Scientist: The target is UPF0237 protein CME06_16130, from the FCB group: MSHRVIITALGRNAPGIASGVTGALADVGADILDMSQTLLGDFFTMIIVADLSTATIDFGMVQEHLADRGVELGVRIVAQHEDVFRYMHRI

The starting nanobody, numbered sequentially along its chain, is: QVKLEESGGGLVQAGGSLRLSCAASGRTSSIRSEGWFRQTPGKERELVAAIIFRGGVTHYADSVKGRFTISRDNAKSTVYLQMNSLKPEDTAVYYCAAYDSYYREKYWGPGTQVTVSS

Folding the sequences together gives this model.
């Protein structure tokens, strides 16, 4: 439970974004459990559930790496712990 | 399928230096990062430094920034941890670790002892 994170990516669509986002997770040793992507007009949207128990770096460093890769890819990539994500979206 | 072996540990006086090596062998082509962790008795392993092979990007724990440097020799599949200005607080067993996302397997070395005397 505490090792699961939700990664969201949003930005203008361009070739190679999906592979770039998943590659960034592979770079840090994150285990992708599920993912979904959608194109909404000219925008790329993607949600990934990943397990960080396998990661070679800690969560804060994962967030930093993903943010840096997001700049390179032209999308905003944000990681949140699953528990925090569920709490923030409860009604 | 991947074997990690640490070397370079030992006894050193405070203020001294050591260089640790983590040699990887076997099916290493899918490994994209390696980390150094350390553990003292009764505590969990803590991350010390990590290198992401793509771009050579490095990360450090706050307690070692400016004193430790992680690097990689791609040709030898070996990652190094240069430890300078060592303190007694750095005394621990140091482990290297890697994750292969293609085979979904995490690898640890057996560890190397670093002891810093005052």
């Amino acid at each position: 439970m505490s090792h699961r994170v939700i990664i969201t990516a949003l930005g203008r669509n361009a070739p190679g974004i999906a592979s770039g986002v998943t590659g960034a997770l592979a770079d840090v040793g994150a285990d992708i459990l599920d993912m979904s992507q959608t194109l909404l007009g000219d925008f790329f949207t993607m949600i990934i559930v990943a397990d960080l128990s396998t990661a070679t770096i800690d969560f804060g460093m994962v967030q930093e790496h993903l943010a840096d890769r997001g700049v390179e890819l032209g999308v905003r990539i944000v990681a949140q712990h699953e528990d925090v994500f569920r709490y923030m979206h409860r009604i | 399928q991947v074997k990690l072996e640490e070397s370079g540990g030992g006894l050193v006086q405070a203020g001294g230096s050591l260089r640790l090596s983590c040699a990887a062998s076997g099916r290493t082509s899918s490994i994209r990062s390696e980390g150094w962790f350390r553990q003292t008795p009764g505590k969990e392993r803590e991350l010390v430094a990590a290198i992401i092979f793509r771009g050579g990007v490095t990360h450090y724990a706050d307690s070692v920034k400016g004193r430790f440097t992680i690097s990689r020799d791609n040709a030898k599949s070996t990652v190094y941890l240069q430890m300078n200005s060592l303190k007694p607080e750095d005394t621990a067993v140091y482990y290297c670790a890697a994750y292969d996302s293609y085979y979904r397997e995490k690898y640890w070395g057996p560890g190397t002892q670093v002891t810093v005397s005052s």

All structures and outcomes here are computed predictions, with no binding measurements behind them.

What happens with the binder substitutions Arg32 to Lys, Arg54 to Leu, Tyr99 to Phe and Arg104 to Ile?

Colleague: They are predicted to destabilize the complex greatly, and no reliable pose emerges. Tyr99 and Arg104 in CDR3 originally make a hydrogen bond and a salt bridge to target Asp31, so losing those polar groups may contribute.

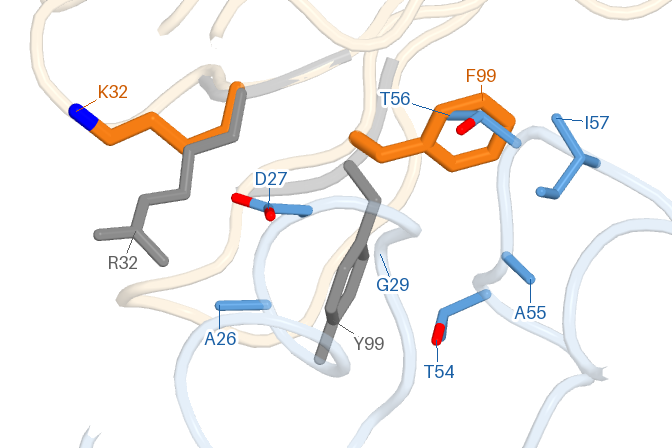
Tyr99 to Phe and Arg32 to Lys on the earlier pose, with old side chains gray, new ones orange and target residues, including Asp27 and Thr54, blue. Each close-up shows one of several predicted models, with close polar atoms joined by dashes; the description keeps to bonds found in a majority of the models.

Scientist: What about Arg32 to Ala, in CDR1?

Colleague: Predicted affinity is about unchanged, so the starting design stays. Alanine still touches target Asp27 but cannot form arginine's salt bridge. Binder Arg54 takes over that bridge, which may compensate.

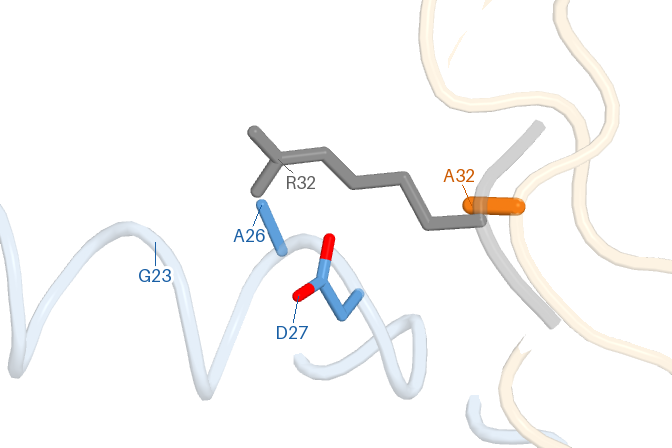
Arg32 to Ala, with target Ala26 and Asp27.

Scientist: And His59 to Tyr with Lys106 to Arg?

Colleague: The pair is predicted to strengthen binding, and both carry forward. In CDR2, Tyr59 keeps histidine's packing against target Ile57 and Met61 and adds a hydrogen bond to His65. In CDR3, Arg106 hydrogen-bonds to the target backbone at Thr54 and Ala55, whereas lysine reaches Ser53. Either substitution could be responsible.

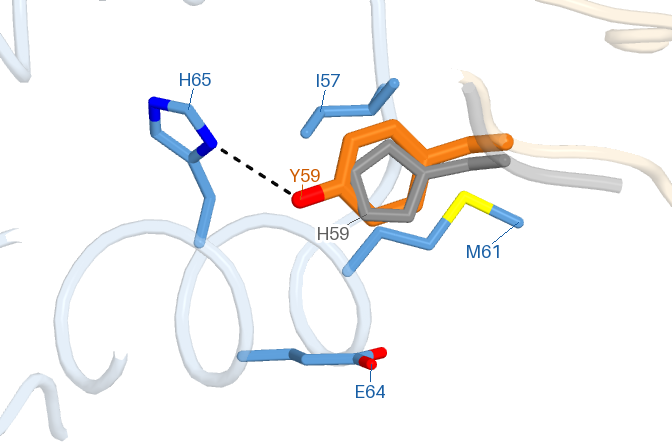
His59 to Tyr, with target Ile57, Met61 and His65.

Scientist: How does Ser33 to Phe fare?

Colleague: Predicted affinity decreases sharply, with no dependable placement of the binder. This CDR1 serine hydrogen-bonds to target Thr56 and the Asp27 backbone. Phenylalanine lacks the hydroxyl and is probably too bulky here.

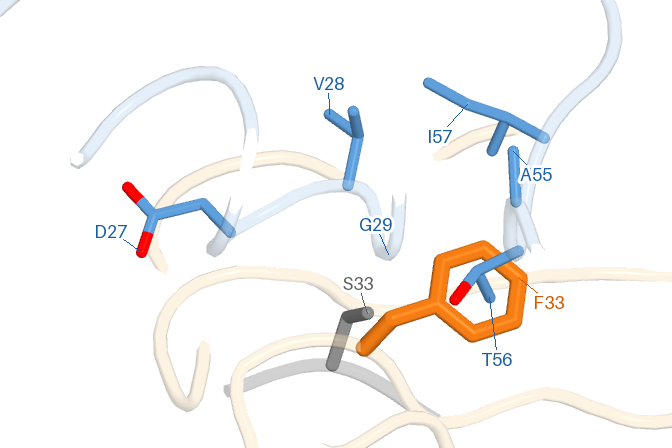
Ser33 to Phe on the earlier pose, with target Asp27 and Thr56.

Scientist: And next door, Glu34 to Val?

Colleague: It is predicted to stabilize the complex and joins the best design so far. Both side chains only graze target Thr56, so direct contacts explain little. Binder Tyr59 gains packing against target His65, suggesting an indirect effect.

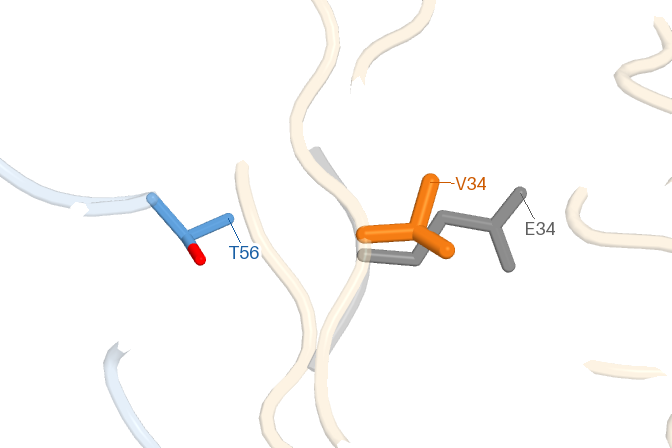
Glu34 to Val, with target Thr56.

Scientist: What about Arg54 to His, Tyr59 to Met, Tyr99 to Phe and Arg106 to Tyr?

Colleague: Predicted affinity is much lower, and the pose is uncertain. The replaced side chains make polar links to target Glu72, His65, Asp31 and the Ser53 to Ala55 backbone, respectively. Their individual shares of the loss cannot be separated.

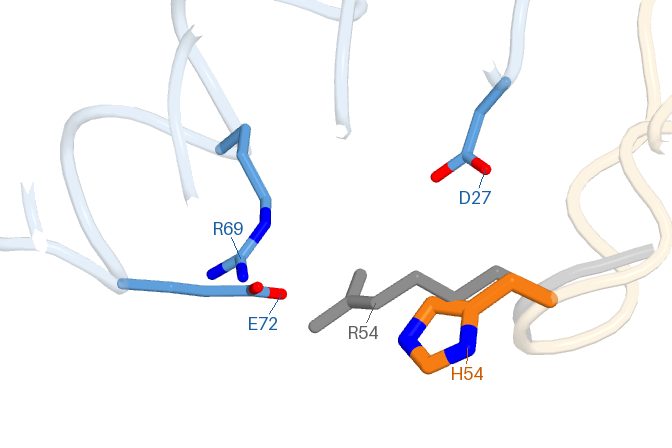
Arg54 to His on the earlier pose, with target Arg69 and Glu72.

Scientist: Suppose Tyr59 goes back to His, and Arg106 to Lys?

Colleague: That is predicted to weaken binding greatly. His59 rests against target Met61 and Glu64 but gives up Ile57 and His65, while Lys106 loses the hydrogen bond to the target's Thr54 backbone.

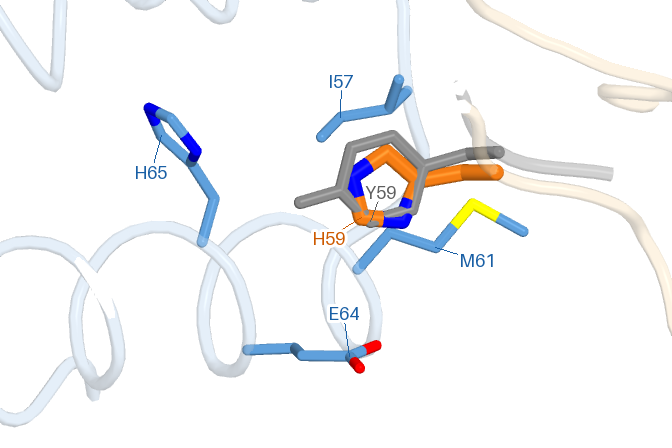
Tyr59 to His, with target Met61, Glu64 and His65.

Scientist: How about Arg32 to Leu, Val34 to Asn, Val57 to Ile and Tyr99 to Ile?

Colleague: The combination is predicted to be very harmful, leaving no trustworthy pose. Nonpolar side chains cannot reproduce Arg32's salt bridge to target Asp27 or Tyr99's hydrogen bond to target Asp31. The valines hardly meet the target, but replacing them may also matter.

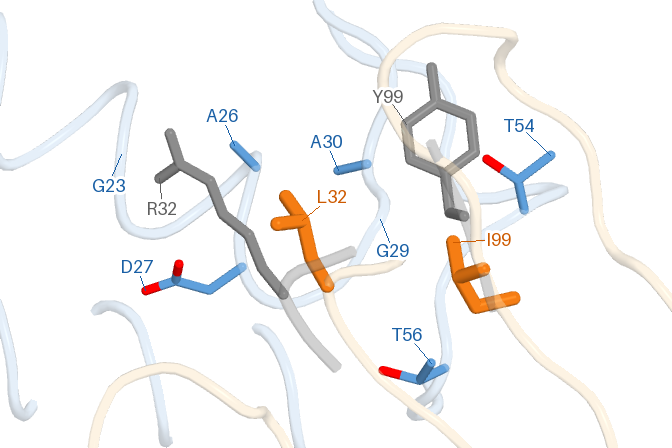
Tyr99 to Ile and Arg32 to Leu, with target Asp27, Gly29 and Thr54.

Scientist: What does Arg106 to Lys do alone?

Colleague: Predicted affinity decreases, so arginine stays. Lysine keeps the backbone hydrogen bonds to target Ser53 and Ala55 but loses the one to Thr54. Arginine's broad guanidinium group probably spans this stretch better.

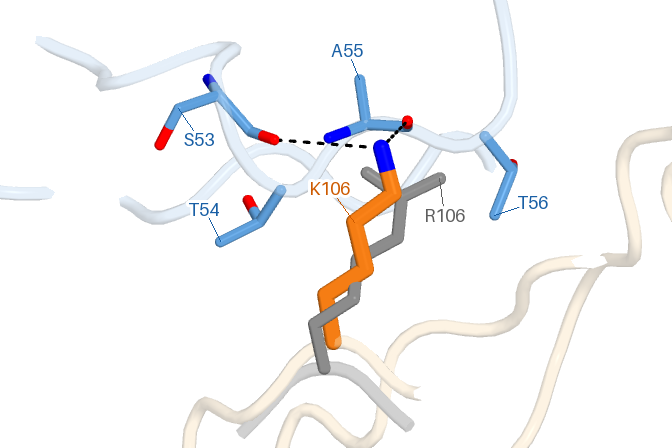
Arg106 to Lys, with target Ser53, Thr54 and Ala55.

Scientist: And Ala50 to His, Arg54 to Gln, Arg104 to His and Arg106 to Gln?

Colleague: These are predicted to destabilize the complex severely, and the binder cannot be placed with confidence. The arginines supply salt bridges to target Glu72 and Asp31, plus backbone hydrogen bonds. Histidine might also crowd target Thr56 where the small Ala50 fits.

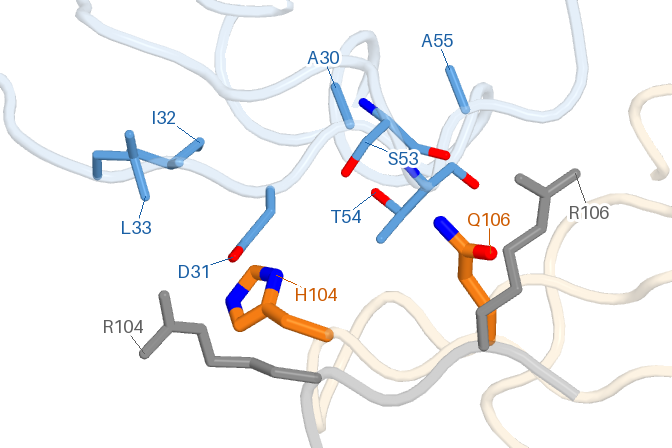
Arg106 to Gln and Arg104 to His on the earlier pose, with target Asp31 and Thr54.

Scientist: What about Tyr59 to Met by itself?

Colleague: Predicted affinity is far lower. Methionine lies against target Met61, Glu64 and His65, but loses the Ile57 contact and the His65 hydrogen bond. A flexible nonpolar chain seems a poor replacement for a ring tipped with a hydroxyl.

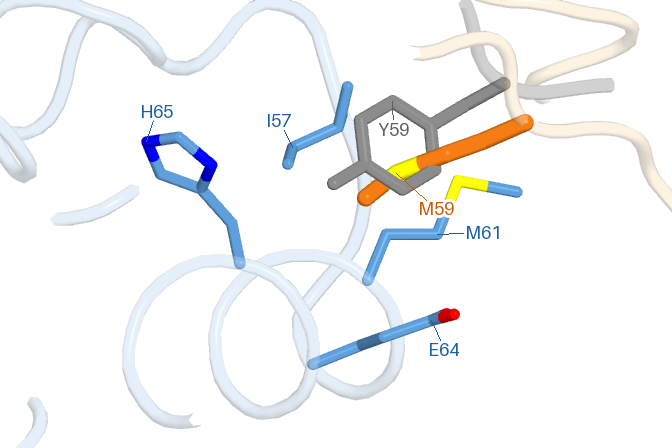
Tyr59 to Met, with target Ile57, Met61 and His65.

Scientist: And Ser33 to Thr with Tyr59 to Trp?

Colleague: This pair is predicted to weaken binding greatly, with no convincing pose. Threonine adds a methyl where serine fits against target Asp27 and Thr56, and the larger tryptophan lacks tyrosine's hydroxyl for target His65. Crowding at either site is plausible.

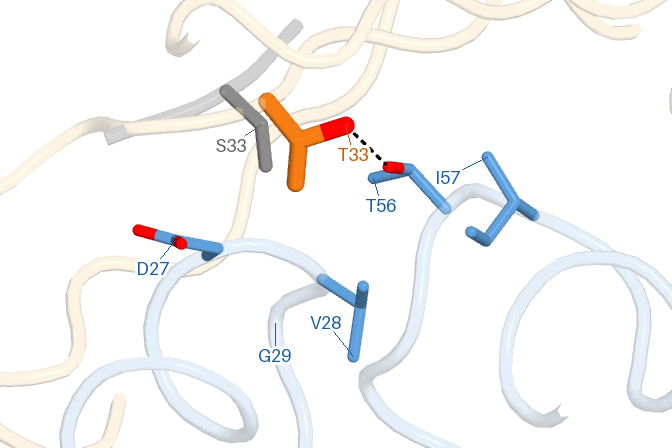
Ser33 to Thr, with target Asp27 and Thr56.

Scientist: What comes of Gly56 to Asp, Tyr103 to Thr, Glu105 to Gln and Arg106 to Lys?

Colleague: Predicted affinity increases, making this candidate the best design so far. The contacts explain little: binder positions 56, 103 and 105 make no lasting target contact before or after. Lys106 again loses the hydrogen bond to target Thr54, while Tyr59 gains packing against target Glu64. Since lysine alone is predicted to be harmful, the benefit probably involves the other substitutions.

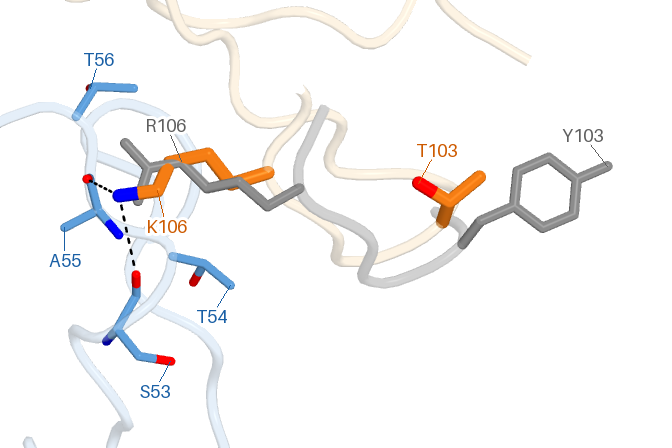
Arg106 to Lys and Tyr103 to Thr, with target Ser53 through Thr56.

Scientist: How about Arg54 to Lys, Tyr59 to Thr, Ser101 to Asn and Arg104 to Gln?

Colleague: This candidate's predicted affinity is much lower. Of tyrosine's target partners, Thr59 keeps only Met61, and Gln104 loses the salt bridge to target Asp31. Lys54, like arginine, leaves a positive charge near target Arg69. Asn101 gains a hydrogen bond to the target's Ala26 backbone, apparently too little to compensate.

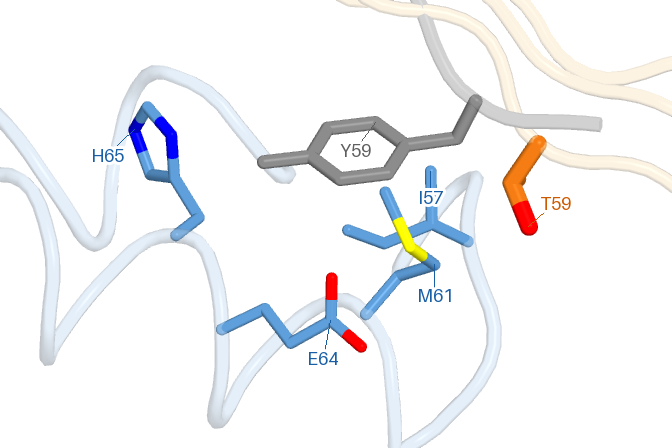
Tyr59 to Thr, with target Met61 and His65.

Scientist: And Ser101 to Gly?

Colleague: It is predicted to be harmless but brings no clear gain, so serine stays. Neither residue steadily touches the target from this CDR3 position, which may explain the tolerance.

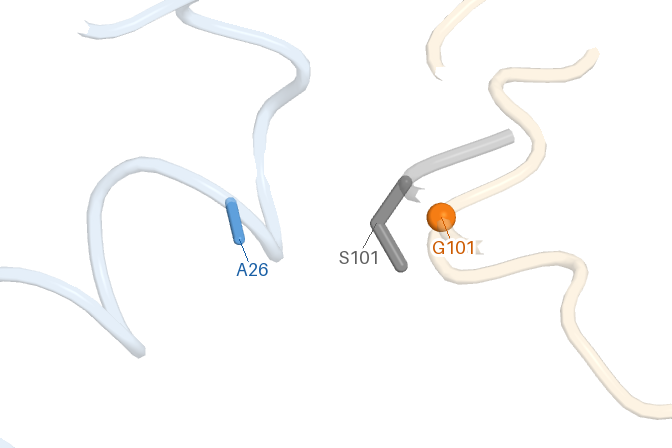
Ser101 to Gly, with target Ala26.

Scientist: What does Tyr59 to His do alone?

Colleague: It is predicted to weaken binding. The smaller ring keeps target Met61 but loses Ile57, Glu64 and His65, hydrogen bond included. Binder Lys106 also lets go of the target's Ser53 backbone.

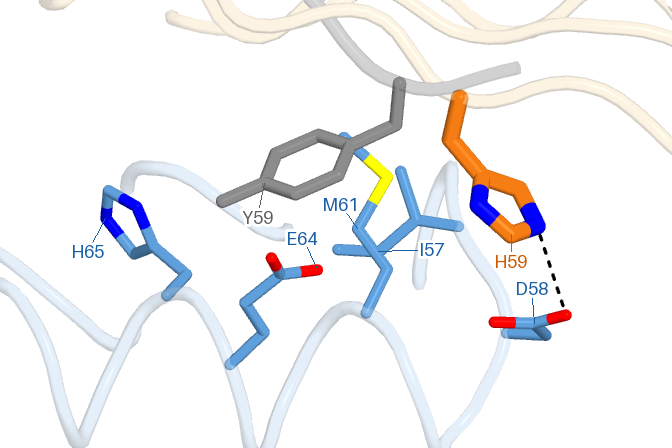
Tyr59 to His, with target Ile57, Met61 and His65.

Scientist: And Asp56 to Gly together with Tyr59 to His?

Colleague: Predicted affinity decreases steeply. His59 touches target Ile57 and Met61 but loses Glu64 and His65. The drop exceeds that for histidine alone, suggesting that binder Asp56 helps, although its contacts do not show how.

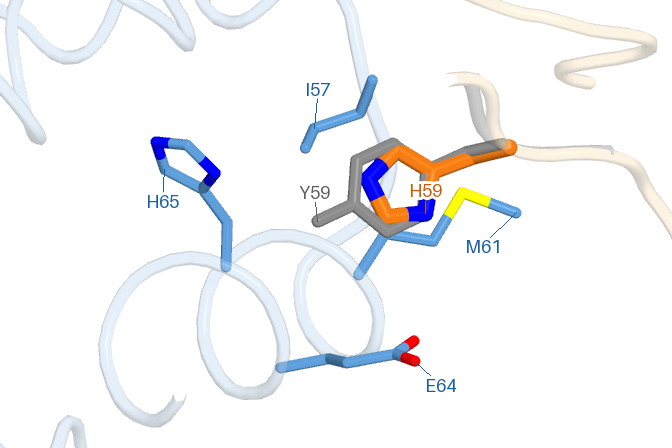
Tyr59 to His, with target Ile57, Met61 and Glu64.

Scientist: What about Lys106 to Asn?

Colleague: That is predicted to be very harmful. Asparagine still touches target Thr54 but loses the backbone hydrogen bonds to Ser53 and Ala55, probably because it is too short. Binder Tyr59 also loses target Glu64 and His65.

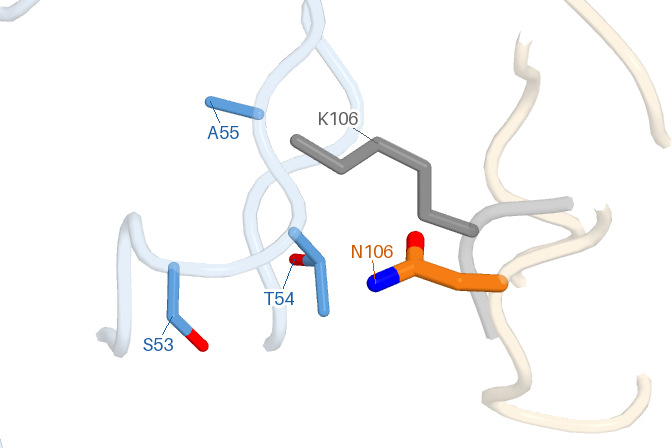
Lys106 to Asn, with target Ser53, Thr54 and Ala55.

Scientist: And Arg32 to Tyr, Ile52 to Val, Tyr59 to Phe and Arg104 to Asn?

Colleague: They are predicted to destabilize the complex greatly, leaving the pose unresolved. They remove the charges that pair with target Asp27 and Asp31 and the hydroxyl that reaches His65. They also shorten binder Ile52, which lies against target Asp27, Val28 and His65. No single cause is isolated.

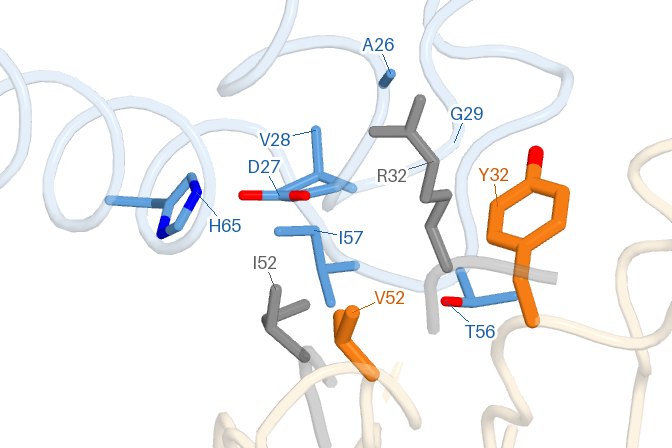
Arg32 to Tyr and Ile52 to Val, with target Asp27, Val28 and His65.

Scientist: Which candidate is best overall?

Colleague: The one carrying Glu34 to Val, Gly56 to Asp, His59 to Tyr, Tyr103 to Thr and Glu105 to Gln, with position 106 back at lysine. Its predicted affinity is much higher than the starting design's, and its interface is modelled with confidence.

Its sequence is: QVKLEESGGGLVQAGGSLRLSCAASGRTSSIRSVGWFRQTPGKERELVAAIIFRGDVTYYADSVKGRFTISRDNAKSTVYLQMNSLKPEDTAVYYCAAYDSYTRQKYWGPGTQVTVSS

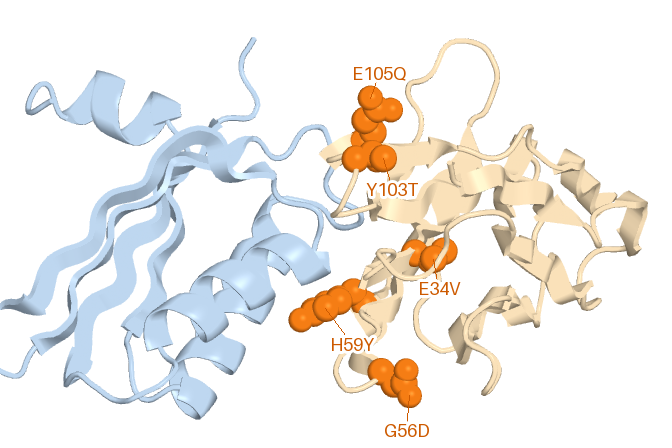
The final complex, with the target pale blue, the binder pale orange and side chains that differ from the start as orange spheres.

Scientist: So what does this target want from a binder?

Colleague: The predictions favor tyrosine at binder position 59, covering target Ile57, Met61 and Glu64 and hydrogen-bonding to His65. At 106 they favor a long, positive side chain that reaches the target backbone from Ser53 to Ala55, with arginine ahead of lysine when compared directly. At 33 they favor a small serine, bonding to target Asp27 and Thr56.

The binder's Leu47, Ile52 and Tyr99 add packing, and its Arg104 pairs with target Asp31, though none is tested alone. Its Val34 and probably Asp56 appear to help indirectly, while alanine at 32 and glycine at 101 are tolerated.

The predictions argue against bulk at 33, histidine or methionine at 59, a short neutral side chain at 106, and removing several polar contacts at once.